# Designing a minibinder for a CGNR zinc finger protein

The target is a CGNR zinc finger domain-containing protein from Microbacteriaceae.

Target sequence: MNIPHTTATTPVLLDLVNSRLVLAEAIYDELGDDAAASAWLRAHGGSGSTAEVEGARRAREAFVPFLRGEASAEVFEPWLSAMHQSASLADGRLVWSLTADDEHVIGVRALTEWDALQSATGSRIRPCANPECQHFLVDHSKANSRKWHSMDSCGNRMKSRRHYARSKELAS

Starting binder sequence: SKEEKIKEAWLSFMQDMRYLERLLKFIISLAKKGGEENEEKVREAMEDFDSDLPKAVEKFFKSIREVLSQ

Folding the sequences together gives this model.
């Protein structure tokens, strides 16, 4: 039995949009320190160059609001403009290559993964239903109905937040 | 269908594991900073981890048992 993720480059989209963790006002940003971001990128099959680090941060800035419905697909124009596709013949078959420079390669990979996550039941990648949670999730199941990135901690936190909001009236 | 269900269970489990790994890195980062404020945040993150890890494992094994019963 083959485990699926052993056949390809480590997926980057979900880890990219989840690379900034916020809990109780504390922030952990996997892309915040340049050396850490470079190592993170190499772990995801990237070069870890300065241009790639800066490009990954910009790609996250585009994807996060887009996946939350806060920005349109127009935010992706830099990556759509930067991707190139060419063909070659190998073993009697066409082989397509998708390329981009270091500044854009992570965003282009993320767009390819995002496209593969679109289905007849809607996008399989979505934000956690807790409006104060900054995590995203992917649901590969047939139902495609997962709401929370974590049932116990995020679901319970949402329950606690409703109680708090009711006692203090919702802030605008 | 069995292969599809196993693939779905595996991908879901690995997503949960990557989240838990980030949570541990969060804990380590806060522990390095120290201080009473960060100690409280570390405890909250540890509680999240303790709650979420068994649920991820239970969900995965539930899926495997369902496949075995087909």
């Amino acid at each position: 039995m083959n485990i699926p993720h052993t056949t390809a480059t480590t997926p980057v989209l979900l880890d990219l949009v989840n690379s900034r963790l916020v809990l109780a006002e504390a922030i952990y940003d996997e892309l915040g320190d340049d050396a850490a971001a470079s190592a993170w990128l190499r772990a995801h099959g990237g070069s870890g160059s300065t241009a790639e680090v800066e490009g990954a941060r910009r790609a996250r800035e585009a994807f996060v609001p887009f996946l939350r419905g806060e920005a349109s697909a127009e935010v992706f124009e830099p990556w759509l403009s930067a991707m190139h596709q060419s063909a070659s013949l190998a073993d009697g078959r066409l082989v397509w290559s998708l390329t981009a420079d270091d500044e854009h390669v992570i965003g282009v990979r993320a767009l390819t993964e995002w496209d593969a996550l679109q289905s007849a039941t809607g996008s399989r990648i979505r934000p956690c239903a807790n409006p104060e949670c900054q995590h995203f999730l992917v649901d590969h199941s047939k139902a495609n109905s997962r709401k929370w990135h974590s049932m116990d901690s995020c679901g319970n936190r949402m329950k606690s937040r409703r109680h708090y909001a009711r006692s203090k009236e919702l802030a605008s | 269908s069995k292969e599809e269900k196993i693939k779905e269970a595996w991908l879901s489990f690995m997503q949960d594991m990557r989240y838990l790994e980030r949570l541990l890195k969060f804990i380590i980062s806060l522990a390095k900073k120290g201080g009473e404020e960060n100690e409280e945040k570390v405890r909250e993150a540890m509680e999240d981890f303790d709650s979420d890890l068994p649920k991820a494992v239970e969900k995965f094994f539930k899926s495997i048992r369902e496949v075995l019963s087909q």

All structures and binding effects here are model predictions, so experiments might show otherwise.

## 1. What does R18Q + Y19S do to the starting binder?

This candidate is expected to reduce affinity sharply. In the starting design, our parent, helix 1 supplies R18 for a salt bridge with target D15 and Y19 to lie against target H135 and H149. The candidate cannot be placed reliably, perhaps because it gives up both a charge and a ring. The parent stays.

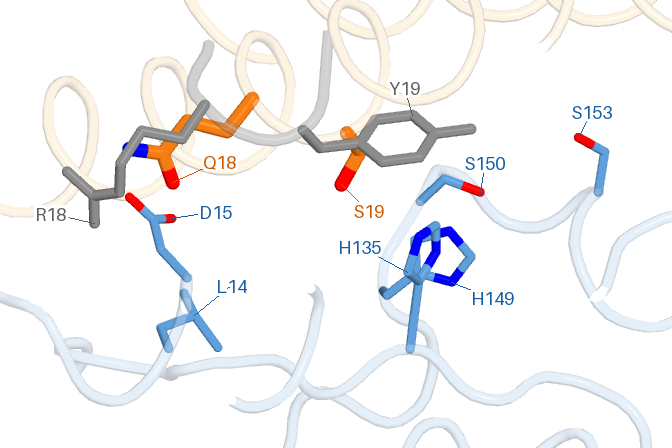
Y19S and R18Q near target D15, H135 and H149, with old side chains gray, new ones orange and target residues blue. The close-ups each come from a single predicted structure, whose polar contacts are dashed; a bond that most other predictions lack is treated as absent in the text.

## 2. How does I6V + F26Y + K41V fare?

It is expected to reduce affinity, so the parent stands. Binder Y26 keeps the phenylalanine's contacts with target L21, L23, A26 and Y28 and adds backbone hydrogen bonds. V41 still meets target A24 and A26, while position 6 has no lasting contact. These contacts do not explain the decline.

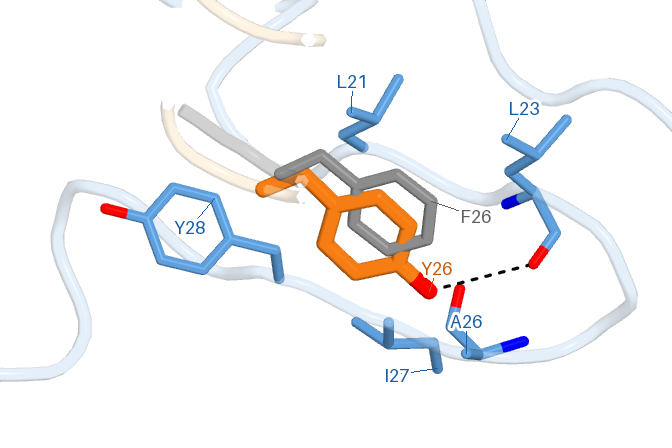
F26Y beside target L21, L23, A26 and Y28.

## 3. What follows from S12W + E44L + D48I?

The trio is expected to enhance affinity and becomes the parent. Binder W12 spreads over target L137, D139 and R146, where serine only grazed R146. On helix 2, L44 reaches target S160 and Y164, and I48 trades a salt bridge with target R157 for contact with L23, R157 and S160. Burying more nonpolar surface probably outweighs the lost polar bonds, though no single replacement can be credited.

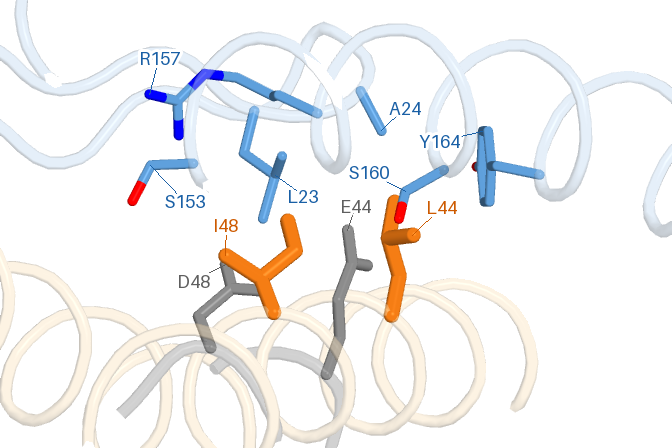
D48I and E44L near target L23, R157, S160 and Y164.

## 4. Does E47K + D52E make a difference?

Affinity is expected to stay about the same, and the parent is kept. Binder position 47 loses only a faint contact with target H163. The longer E52 hydrogen-bonds to target S150 instead of S153 and N156, which may be an even exchange.

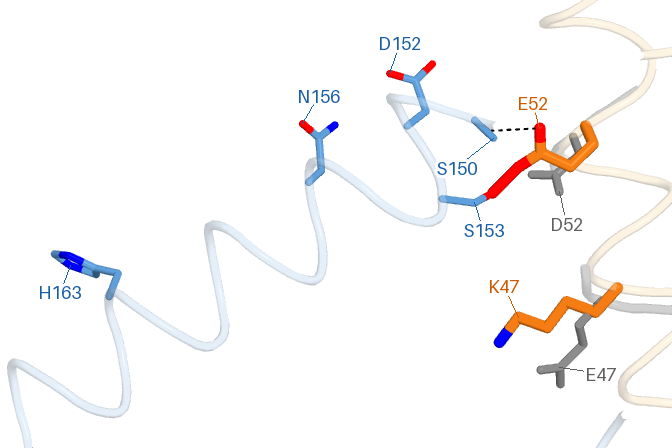
D52E and E47K with target S150, S153, N156 and H163.

## 5. What about L11Y + R18Y + Y19F + F26I?

A large reduction in affinity is expected, and the parent remains. The binder settles differently, with Y18 hydrogen-bonding to target D15 and N18 in place of the salt bridge. I26 misses target A26 and I27, while Y11 and F19 keep their histidine neighbours. The lost charge pair and reduced nonpolar coverage may both matter.

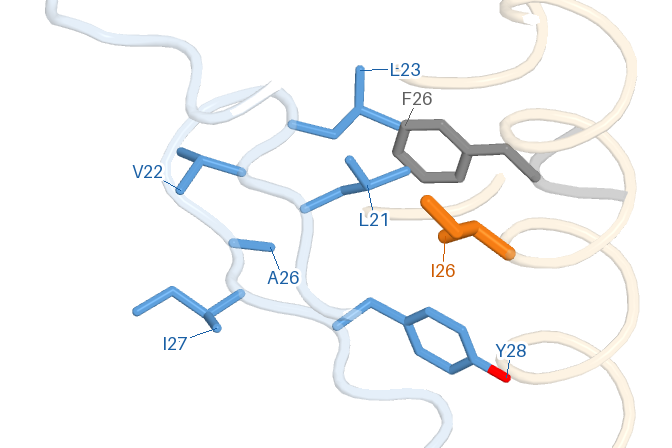
F26I among target L21, L23, A26, I27 and Y28.

## 6. Where does L11V + E37M + D52E lead?

This set is expected to reduce affinity and is dropped. The shorter binder V11 hardly reaches target H140, M37 makes no lasting contact, and E52 only brushes target S150. Since D52E appeared in the neutral candidate 4, suspicion leans toward the other replacements.

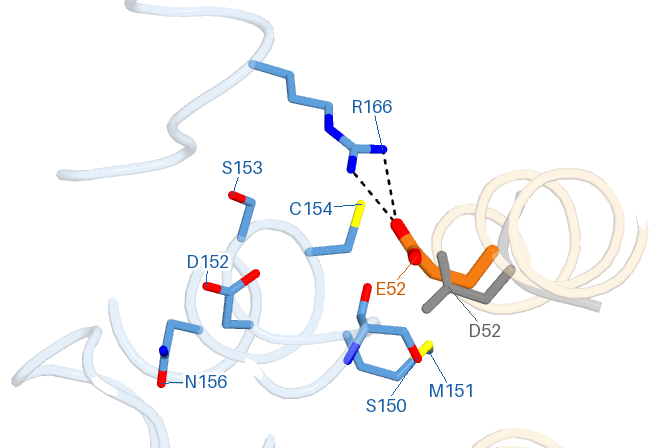
D52E near target S150, S153 and N156.

## 7. What is the effect of Y19F + S29K + L44S + K59L?

Affinity is expected to fall steeply, leaving the parent in place. Binder S44 gives up target S160 and Y164, and K29 leaves target Y28. F19 adds contact with target L21 and L59 with target S150, but these apparently cannot make up for the surfaces uncovered.

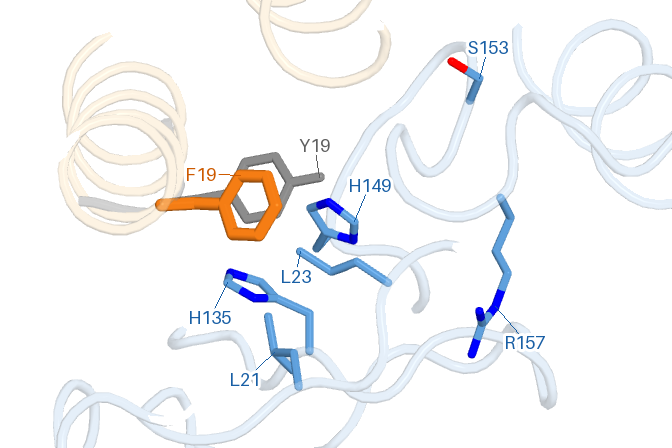
Y19F with target L21, H135 and H149.

## 8. How does Q15M + Y19E + A45V compare?

It is expected to reduce affinity greatly, and no dependable binding arrangement emerges. In the parent, which stays, Q15 nestles against target L14 and V138 and hydrogen-bonds to the V138 backbone. Methionine lacks the amide for that bond, and E19 removes the ring beside target H135, so either could be responsible. Binder A45 had only grazed target L23.

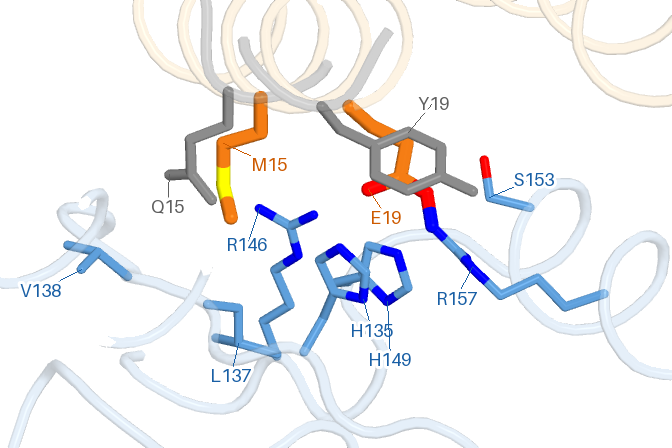
Y19E and Q15M near target H135, L137 and V138.

## 9. What happens with F26M + K41Y?

This pair is expected to enhance affinity and is carried forward. Binder M26 keeps the phenylalanine's contacts with target L21, L23, A26, I27 and Y28, while Y41 lies along the target's A24–A26 loop. Binder Y19 and L23 now reach target L21, and binder L30 reaches target A26. Flexible methionine and a broad ring may together allow a snugger fit.

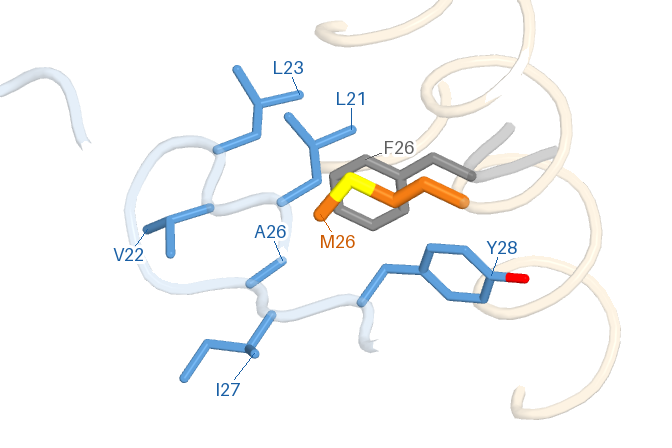
F26M with target L21, L23, A26, I27 and Y28.

## 10. What comes of D16E + R18L + L30F?

The expected result is reduced affinity, so the parent holds. Binder L18 cannot form arginine's salt bridge with target D15, a plausible cause. E16 only skims target H149 and S150, and the larger F30 finds no partner beyond target A26.

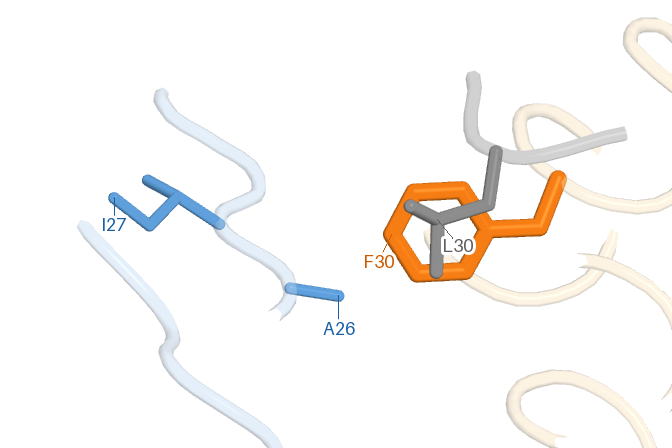
L30F beside target A26 and I27.

## 11. What does L11V + Q15V + R22H + S51R bring?

It is expected to reduce affinity severely, with no trustworthy placement on the target. The parent, which is retained, uses R22 to pair with target D15 and hydrogen-bond to the target N18 backbone. Shorter, mostly neutral histidine is probably a poor substitute. The candidate also shortens binder L11 and removes the side chains that hydrogen-bond to target V138 and N156, so the cause is not isolated.

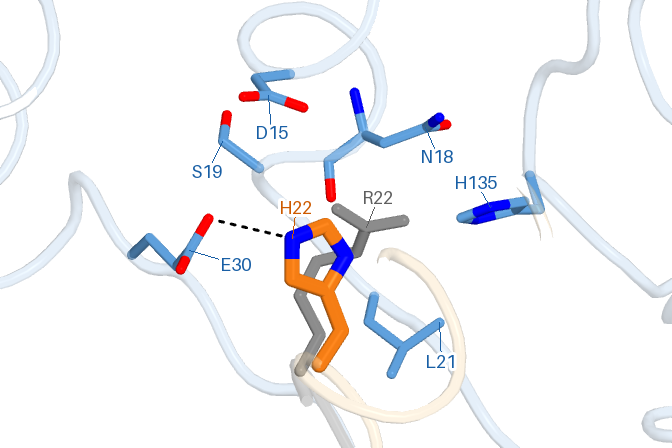
R22H near target D15, N18, E30 and H135.

## 12. How about Q15G + Y19S + K25M + K55Q?

Here affinity is expected to drop sharply, and the parent stays. Binder G15 loses hold of target L14 and V138. S19 hydrogen-bonds to target H135 but no longer reaches L21 or R157. M25 keeps target Y28 without the salt bridge to E30, and Q55 still meets target D152. Stripping helix 1 of these interactions likely accounts for the drop.

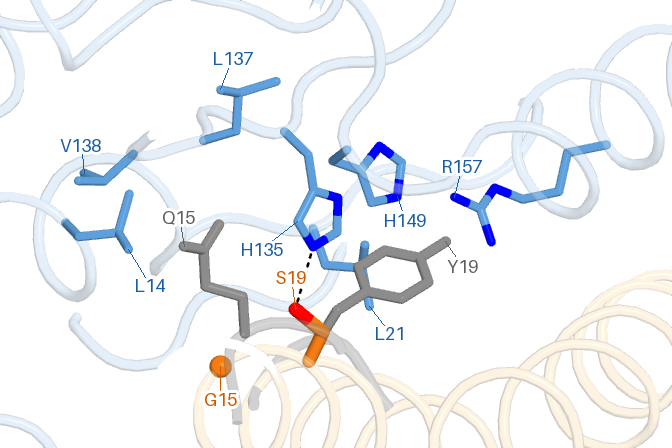
Y19S and Q15G near target L14, L21, H135 and V138.

## 13. What does L23R + A45M change?

It is expected to reduce affinity and is set aside. Binder R23 abandons target L21, and the binder repositions, loosening other contacts with target L21, A26 and L137. Although M45 gains contact with target L23, a charge at binder position 23 probably suits this nonpolar patch poorly.

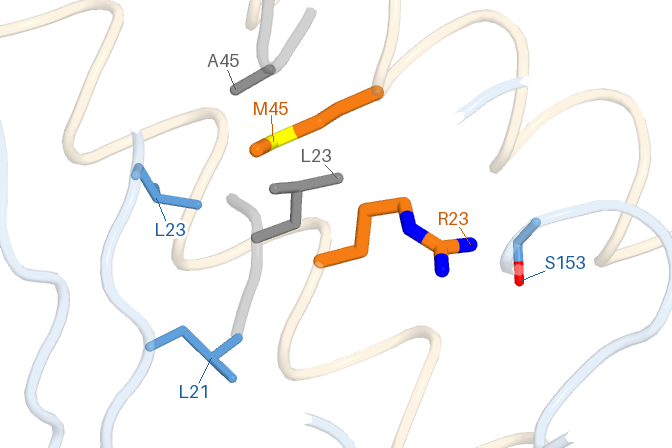
L23R and A45M with target L21, L23 and S153.

## 14. What results from D16Q + S29W + E36K + E47K?

This combination is expected to enhance affinity, making it the parent. Binder W29 covers target I27 as well as Y28, and Q16 hydrogen-bonds to the target H149 backbone, where aspartate had no lasting contact. Binder E8 also gains a salt bridge with target R146. Neither new lysine engages the target, so W29 and Q16 are the likelier contributors.

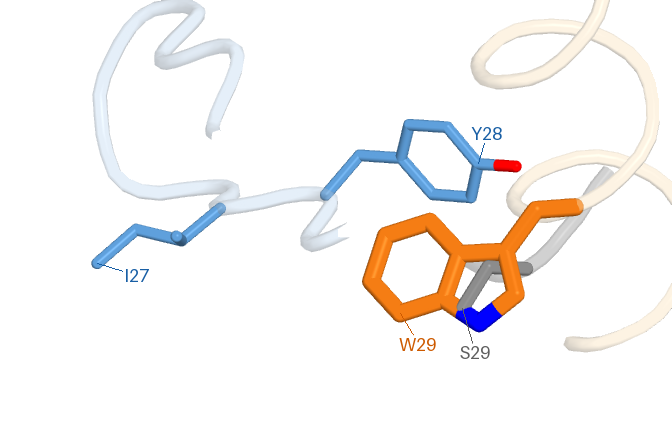
S29W beside target I27 and Y28.

## 15. How does E3M + Q15N + R22Y + L23N turn out?

A large loss of affinity is expected, so the parent is unchanged. The binder moves, and its shorter N15 loses target L14, L137 and V138. Y22 hydrogen-bonds to target D15 and N18 but cannot form a salt bridge, N23 leaves target L21, and position 3 stays out of contact. Keeping the amide at binder position 15 may be of little use without glutamine's reach.

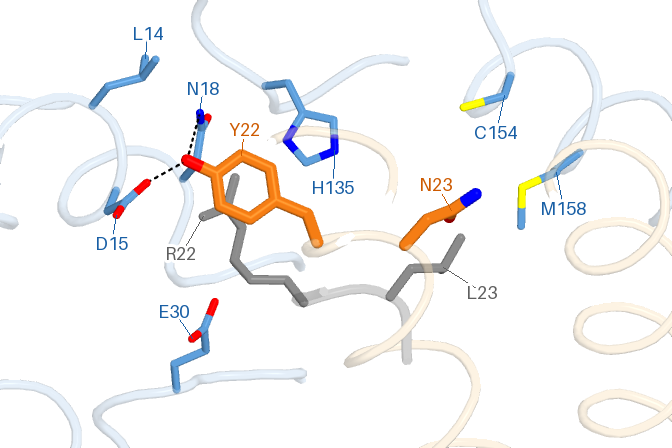
R22Y and L23N near target D15, N18, E30 and H135.

## 16. What does K25R + E37Q + K55S do?

It is expected to reduce affinity and is not adopted. Despite keeping its charge, binder R25 loses the salt bridge with target E30 and scarcely meets Y28 as the binder changes position. Q37 drops a hydrogen bond to target Y164. New bonds from binder S55 and K59 to target D152 apparently fail to compensate.

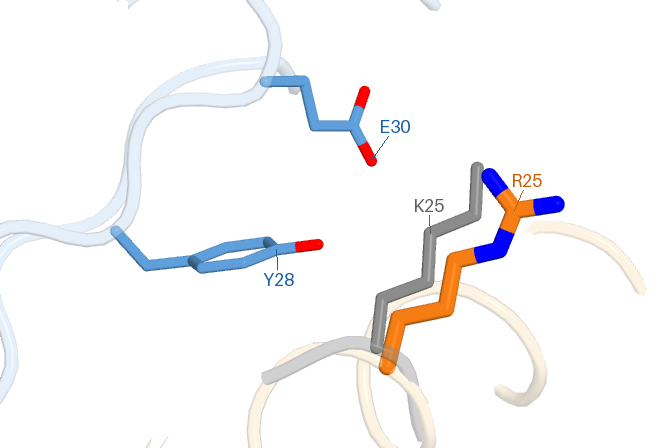
K25R with target Y28 and E30.

## What does this target want from a binder?

Candidate 14 is the best overall and is expected to enhance affinity greatly over the start, with a confidently modelled interface. It carries S12W + D16Q + F26M + S29W + E36K + K41Y + E44L + E47K + D48I.

Final binder sequence: SKEEKIKEAWLWFMQQMRYLERLLKMIIWLAKKGGKENEEYVRLAMKIFDSDLPKAVEKFFKSIREVLSQ

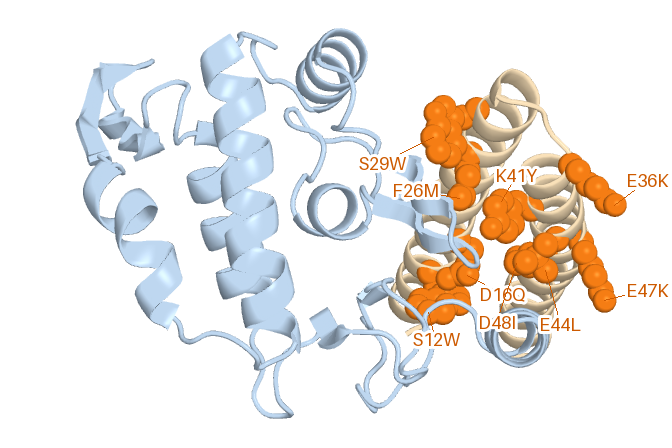
The final complex, with the target pale blue, the binder pale orange and side chains that differ from the start as orange spheres.

The predictions favor a conserved core on binder helix 1: Q15 bonded to the target V138 backbone, Y19 against target H135 and H149, and R18 and R22 paired with target D15. They also favor keeping binder L11 by target H140, and binder K25 by target Y28 and E30.

Around that core, they favor large, mostly nonpolar side chains. Binder L23, M26, W29 and Y41 cover the target's L21–Y28 stretch, W12 covers target L137 and R146, and L44 and I48 meet target L23, R157 and S160. Binder Q16 and D52 add hydrogen bonds near target H149–S153.

The predictions disfavor replacing binder Q15 or Y19, even with close relatives, removing the charge at 18 or 22, putting polar residues at 23, and shrinking 11 or 44. Because every candidate combines replacements, these preferences are inferences about each position.